# Designing a minibinder for a DUF1934 protein

The target is a DUF1934 domain-containing protein from Eubacteriales: MTKDVIISLTGFQFMQEDGEPEPVAVVTGGQYYFKNGTHYLIYDELVEGFSGSTHNIIKFRPDRLQVHKKGLINVEMIFEEGKKTSASYMTPLGVIDMGLAATGFSLEEEENRIQFHVEYSLSVDQAYSADCRIDLEIRSKEEGNFRLDEGIEKKTEE

The starting binder has 66 residues: SMTIFELIDFYAPKFKEGIKNVNFNIFLAIIKDILIFMGPDDDDDEKVTDEEIEERVKELYEKYKQ

Here is the predicted structure of the unmutated complex.
């Protein structure tokens, strides 16, 4: 895995119309590190019309996922099998209180591709409960395998 | 399980007062992040496009921004 990577983070999948899935996803460039059995991802999310960003640090290993967001969105979500955790998802719009109970993890590593999956039970403000899934894919940012360009999932004016 | 539009309709009213202080792009970005981490599994979420999500979020934004 190269240090410069393309990150695809999805929790929701749509039926494609043109032969590719169009999930609700973050598809962005970022930095990858591996140290002491833990995978690290660092990336920023920019929003048009907002002068700042959301800085993301994702840490994962075969039995744990941690998502730390700071900026427009402020939250720390911890997914550990066999534990219930809580998170306050803070935004300028308001705060959502989350309960998280991870139920399964899957990690597949290749030289230039990592796939990581988490299944969990979610509770929100005692008014909503769901079984959820996060899919994380990381690819080396080399010309031979994958390129982040404006045409991948933006569907803007190519 | 809820559809993605039911989820959007569930979350958007919770932000009714805060939406007056943000632009559409900020509101859309937050809703999309919520759908990633707080949406149900993908078993029931066929046939919804990114454009359809943006359109629904825009309707709610215009409704509450007043």
């Amino acid at each position: 895995m190269t240090k410069d990577v393309i990150i695809s983070l999805t929790g929701f999948q749509f039926m494609q119309e043109d032969g590719e899935p169009e999930p609700v996803a973050v598809v962005t460039g970022g930095q990858y590190y591996f140290k002491n059995g833990t995978h690290y991802l660092i990336y920023d999310e920019l929003v048009e019309g907002f002068s700042g960003s959301t800085h993301n640090i994702i840490k994962f290993r075969p039995d744990r996922l941690q998502v730390h967001k700071k900026g427009l969105i402020n939250v720390e979500m911890i997914f550990e099998e066999g534990k219930k955790t809580s998170a306050s998802y803070m935004t300028p719009l308001g705060v959502i209180d989350m309960g998280l109970a991870a139920t399964g993890f899957s990690l597949e590593e290749e030289e230039n591709r990592i796939q990581f999956h988490v299944e969990y039970s979610l509770s929100v403000d005692q008014a909503y409960s769901a079984d959820c899934r996060i899919d994380l894919e990381i690819r080396s940012k080399e010309e031979g395998n994958f390129r982040l360009d404006e045409g991948i999932e933006k569907k803007t004016e190519e | 399980s809820m559809t993605i539009f039911e989820l959007i309709d569930f979350y958007a009213p919770k932000f009714k007062e805060g939406i007056k202080n943000v632009n559409f792009n900020i509101f859309l970005a937050i809703i999309k992040d919520i759908l990633i981490f707080m949406g149900p599994d993908d078993d029931d979420d066929e046939k919804v496009t990114d454009e359809e999500i943006e359109e629904r979020v825009k309707e709610l934004y215009e409704k509450y921004k007043q």

The site spans the target's β-strands and neighbouring loops. The binder's second helix lies across it, from target F50 and L72 to a hydrophobic patch around M77, Y89 and L122. The first helix reaches target L93, I96 and Y128, and the loop after the second helix runs near target F14 and M15.

Every structure and effect on binding here is computed by a prediction model, not measured. Each design mutates the running best, initially the starting binder, and is compared with it.

## 1. D33T

Problem: A quick check on D33T: predicted gain, loss, or wash?

Solution: A large predicted loss. Binder D33, in the second helix, forms a salt bridge with target K69 and a hydrogen bond to Y89. Threonine packs against target I73 and Y89 but makes neither polar link. Those links apparently outweigh the aspartate's unfavourable closeness to target E45.

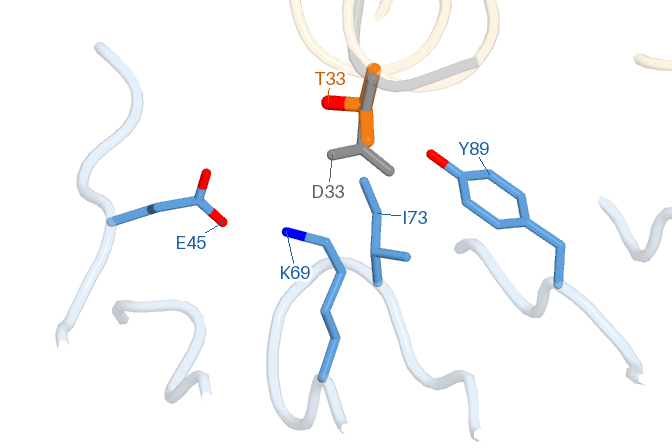
D33T beside target E45, K69, I73 and Y89, with the old side chain gray, the new one orange and target residues blue. Here and below, any dashes link polar atoms that lie close in one sampled model; the text goes by what most predictions agree on, which may be fewer bonds.

## 2. M38E

Problem: Is M38E expected to weaken or strengthen the binder's grip?

Solution: To weaken it. Binder M38, at the end of the second helix, nestles among target Y89, I96, M98 and L122. Glutamate keeps L122 and hydrogen-bonds to target Y128, but leaves the other three. The binder shifts, and its I4 and L7 lose their contacts. A charge probably suits this greasy pocket poorly.

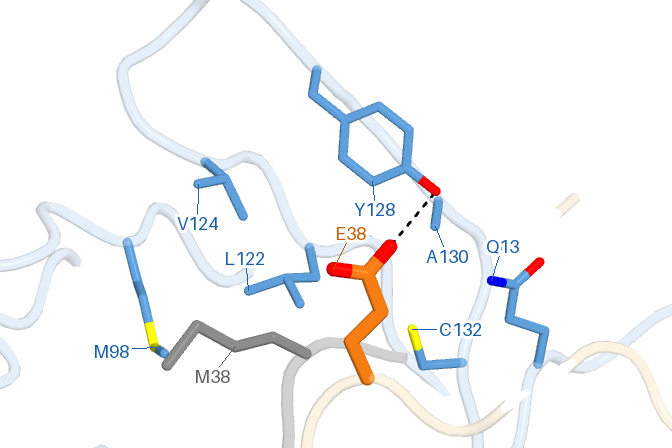
M38E among target M98, L122, V124 and Y128.

## 3. V22F

Problem: What is the likely effect of V22F?

Solution: No real change in predicted binding. Binder V22, in the loop between the first two helices, rests on target L93. Phenylalanine adds target P92, while binder M38 loses its backbone hydrogen bond to target Y128. The extra bulk seems tolerated but unrewarded.

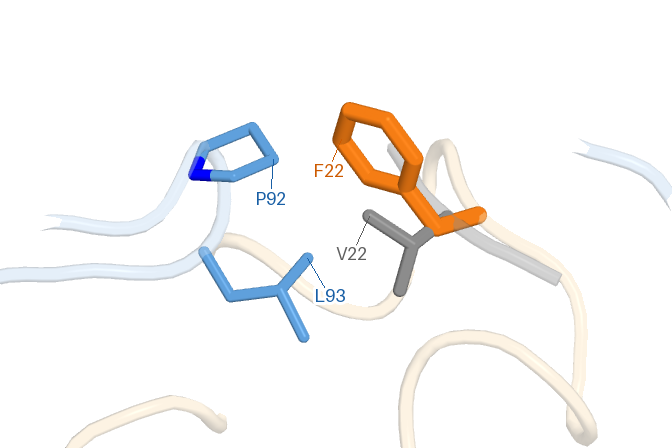
V22F beside target P92 and L93.

## 4. I30K

Problem: What does I30K do to the modelled affinity?

Solution: It lowers it sharply. Binder I30, midway along the second helix, fits against target I73, T91 and L93. With lysine, the model cannot place the binder with confidence, so the new contacts are unknown. The cost of burying a charge on this largely nonpolar surface is a plausible cause.

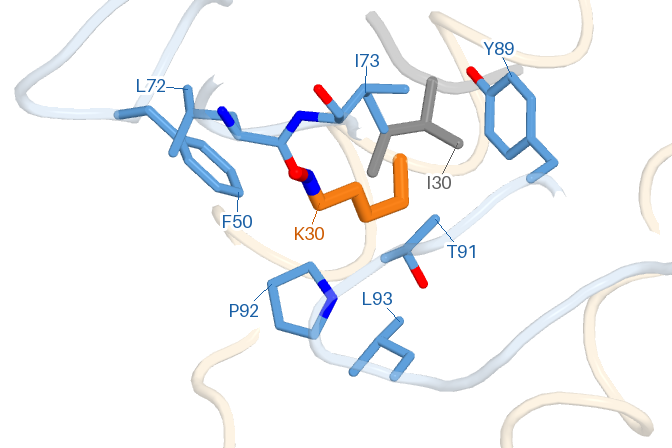
I30K near target I73, T91 and L93.

## 5. D45W/I53Y

Problem: Is D45W/I53Y a predicted gain, loss, or wash?

Solution: A wash in the model. Binder D45, in the loop after the second helix, has no lasting partner. Tryptophan spreads over target Q13, F14, M15 and P21, and its backbone bonds to that of Q13. In the binder's third helix, Y53 touches target F14 just as isoleucine does. The added contacts bring no evident benefit, and the two mutations cannot be judged separately.

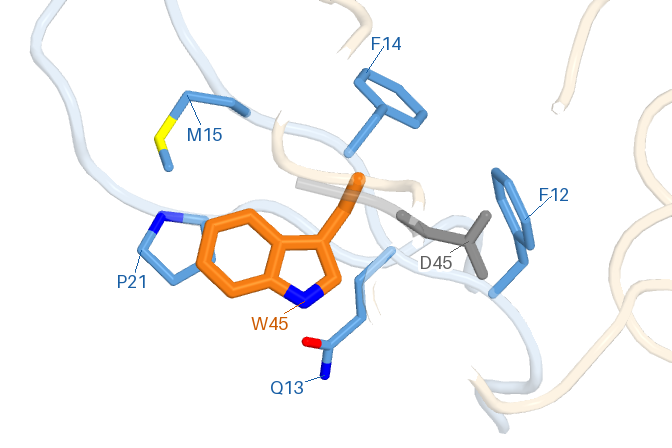
D45W beside target Q13, F14, M15 and P21.

## 6. K47Y

Problem: Would you expect K47Y to tighten or loosen the grip?

Solution: Neither, as the predicted grip is essentially unchanged. In the same binder loop, K47 leans on target M15. Tyrosine also reaches target Q13 and P21, while binder I36 loses target V24. Covering more of this target loop does not appear to be enough.

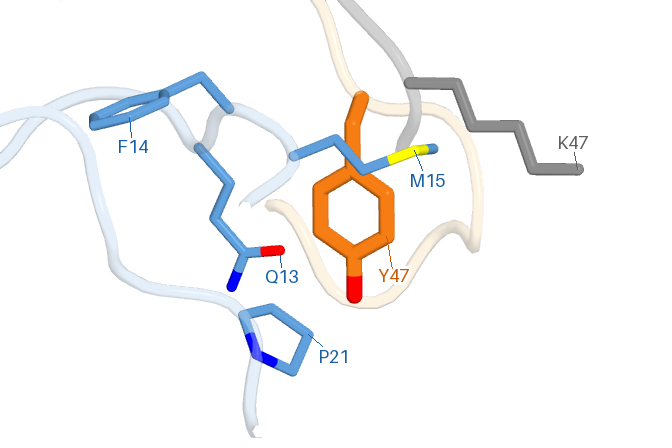
K47Y beside target Q13, M15 and P21.

## 7. D43P

Problem: What is D43P likely to do?

Solution: It gives a predicted gain in binding. Binder D43 has no steady partner, whereas proline packs on target F12. Nearby, binder E46 gains a backbone hydrogen bond with target M15, though binder I4 leaves target F14. Proline restricts the backbone and removes a charge from an acidic loop, and either could help that loop settle. D43P is carried forward as the running best.

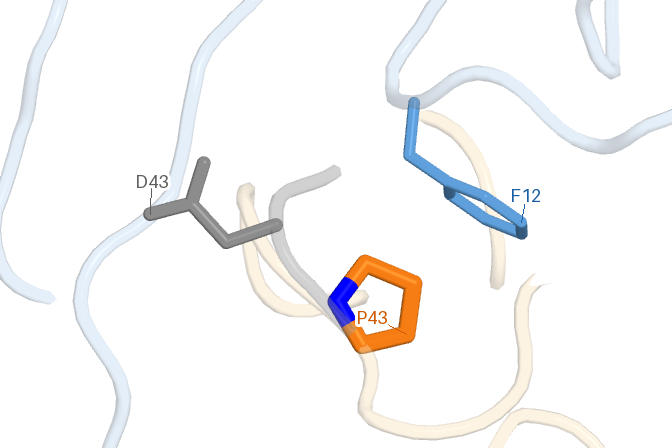
D43P beside target F12, with the old binder laid onto the new pose.

## 8. L35S

Problem: How does L35S change the computed affinity?

Solution: It lowers it greatly. Binder L35, late in the second helix, touches target F12, but serine finds no stable contact. Binder I4 also loses target F12, and binder F37 loses target L9, despite some new contacts elsewhere. A small polar side chain probably gives too little hydrophobic support here, and serine also favours helices less than leucine.

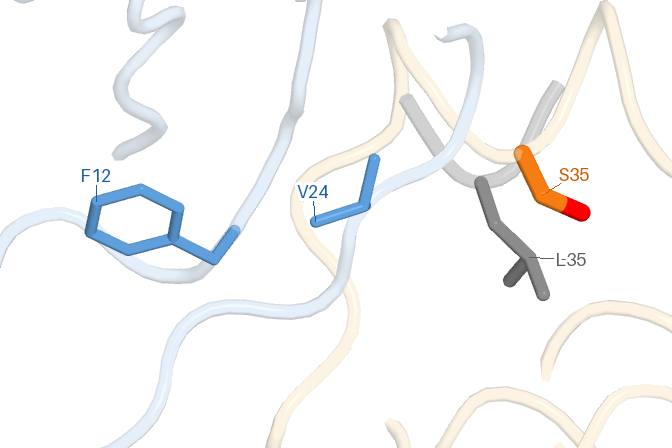
L35S near target F12 and V24.

## 9. F10R

Problem: Does the model score F10R as a gain, loss, or wash?

Solution: A predicted wash. In the running best, binder F10 in the first helix lies against target Y128, and arginine does the same. Its long side chain can presumably stand in for the ring while keeping the charge near water.

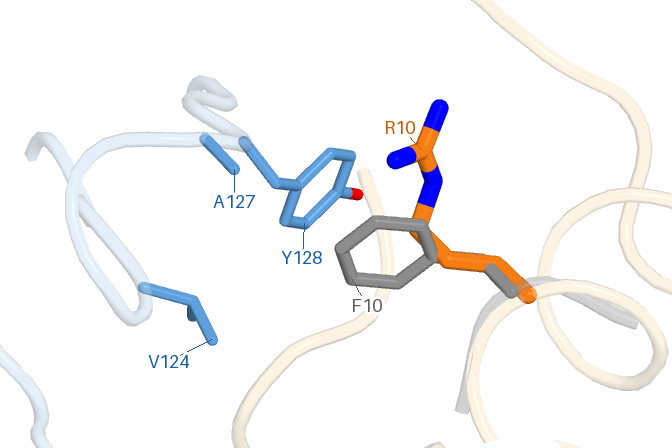
F10R near target V124, A127 and Y128.

## 10. M38Y

Problem: Does M38Y weaken or strengthen the modelled grip?

Solution: It weakens it severely. Like methionine, tyrosine contacts target Y89, M98 and L122, and it adds M77. However, it loses target I96 and the backbone hydrogen bond to Y128, and binder I34 also comes off I96. Since glutamate fares badly too, the pocket seems to want a side chain that is both nonpolar and able to conform to its shape.

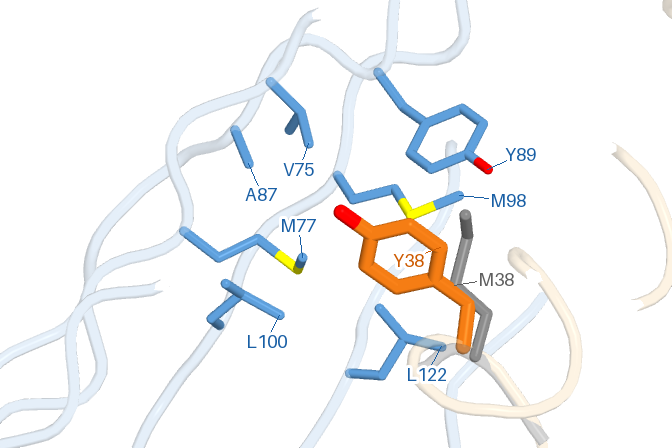
M38Y among target M77, Y89, M98 and L122.

## 11. M38V/D41V

Problem: What is the likely result of M38V/D41V?

Solution: A large loss in predicted binding. Of methionine's partners, binder V38 retains only target L122. Just past the helix, binder V41 keeps the aspartate's backbone bond to target D131 and its contact with R133, but loses C132. Binder P43 also leaves target F12. An underfilled pocket would agree with the other results at position 38, although neither mutation is tested alone.

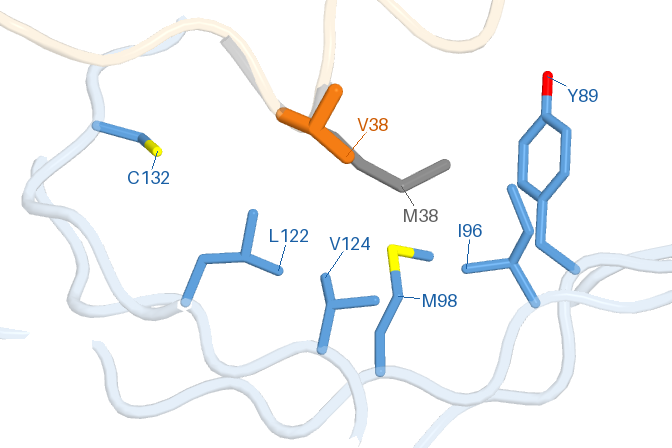
M38V near target Y89, I96, M98 and L122.

## 12. L35V/D41Y

Problem: What does L35V/D41Y do to the predicted affinity?

Solution: It raises it. Binder position 35 trades target F12 for V24 and, unlike with serine, keeps a hydrophobic contact. Binder Y41 preserves the links to target D131, C132 and R133, packs on F12 and hydrogen-bonds to Q13. The binder's second helix gains contacts with target T10, V24 and Y89, while binder P43 leaves F12 and binder K14 loses its salt bridge to target D125.

The two side chains may share the hydrophobic surface more effectively, but the credit belongs to the pair. Both join D43P in the running best.

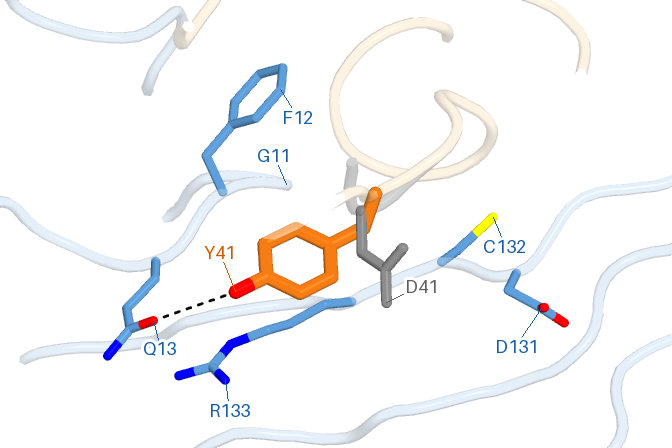
D41Y among target F12, Q13, D131, C132 and R133.

## 13. N23A

Problem: Now N23A: predicted gain, loss, or wash?

Solution: A predicted loss. Binder N23, just before the second helix, only grazes target E48 and G49. Alanine loses that touch, binder N25 leaves target E48, and binder D33 and V48 each give up a contact. So faint a direct role hardly explains the result. Asparagine often caps the start of a helix, and it may do so here.

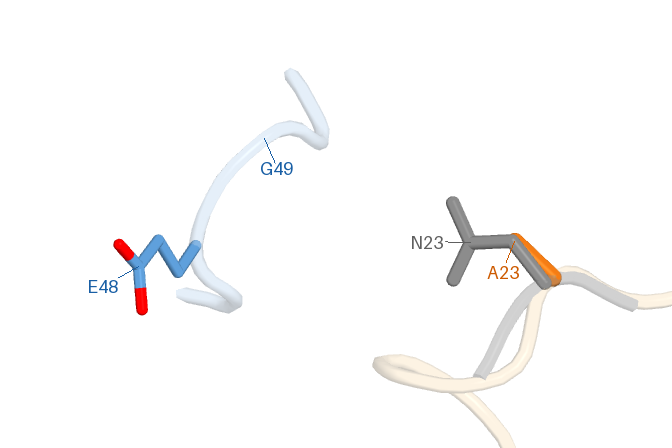
N23A near target E48 and G49.

## 14. I19T/K32Q

Problem: Should I19T/K32Q strengthen or weaken the computed grip?

Solution: It weakens it greatly. Binder I19, in the first helix, brushes target L93, and binder K32, in the second, packs on target V24. Neither replacement holds a contact. The binder shifts, losing its I36 contact with target T10 and its V48 backbone bond to target V24. Both mutations remove nonpolar surface, which may loosen the fold or the interface, but their shares are unknown.

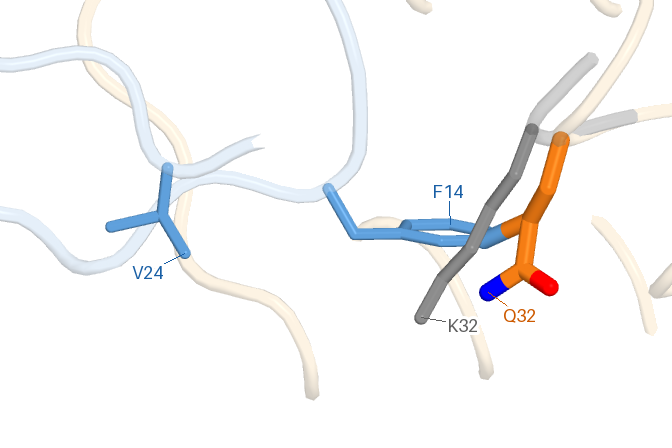
K32Q near target F14 and V24.

## 15. D50N

Problem: What effect is D50N likely to have?

Solution: Predicted binding stays about the same. Binder D50, at the start of the third helix, skims target E22 through A25. Asparagine makes a backbone-to-backbone hydrogen bond with target E22 and bonds to the backbone of P23. Such bonds may merely replace those made with water.

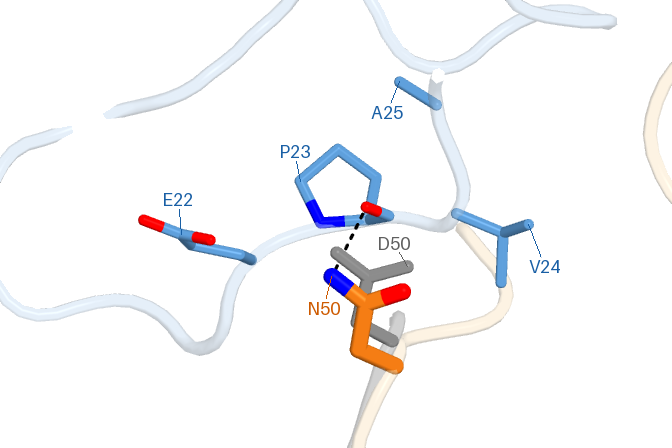
D50N beside target E22, P23, V24 and A25.

## 16. K47R

Problem: What does K47R do to the expected affinity?

Solution: Nothing meaningful, as the predicted affinity holds steady. Binder K47 now bonds to the backbone of target Q13 and rests on P23. Arginine keeps both and adds packing on target F12 and Q13, while binder D33 packs less on target Y89. As with tyrosine earlier, this position seems permissive.

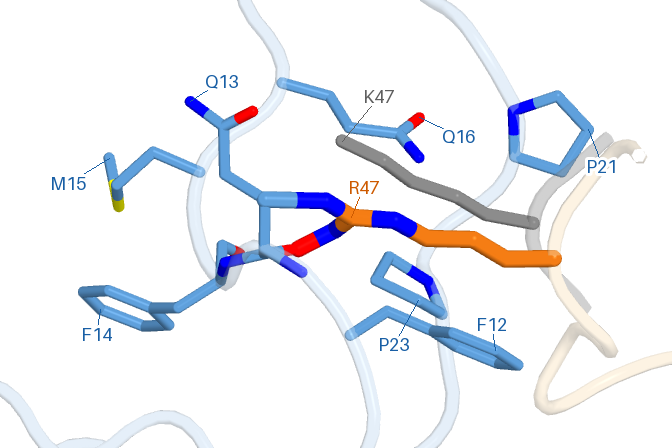
K47R near target F12, Q13 and P23.

## What this target wants

The best design overall is L35V/D41Y/D43P, with a confidently modelled interface and far better predicted binding than the start: SMTIFELIDFYAPKFKEGIKNVNFNIFLAIIKDIVIFMGPYDPDDEKVTDEEIEERVKELYEKYKQ

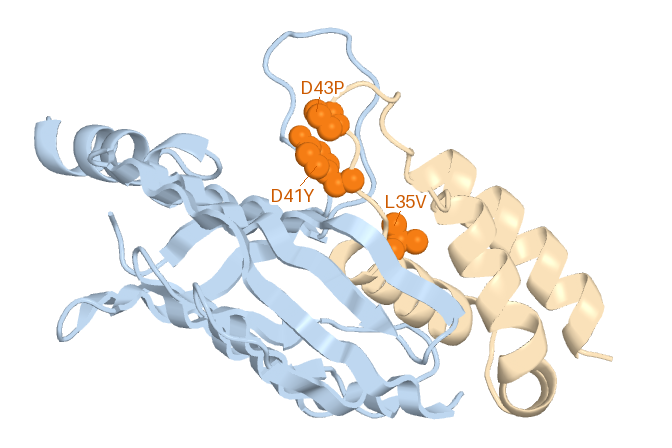
The final complex, with the target pale blue, the binder pale orange and side chains that differ from the start as orange spheres.

The predictions favour an interface carried by the binder's second helix. It needs a hydrophobic I30 against target I73, T91 and L93, a carboxylate at D33 for target K69 and Y89, and a flexible, nonpolar M38 among target Y89, I96, M98 and L122. Binder F37 also packs extensively, against target L9, V67, M77 and I134, though it is never varied.

Around that core, the model favours proline at binder position 43, and a nonpolar V35 together with an aromatic Y41 that covers target F12. Binder N23 is worth keeping, as is the pair I19 and K32. Binder positions 10, 22, 47 and 50 accept the substitutions tried, as do 45 and 53 together, without predicted benefit.

The predictions argue against a charge at binder position 30 or 38, a rigid ring at 38, serine at 35, and giving up the polar links of D33.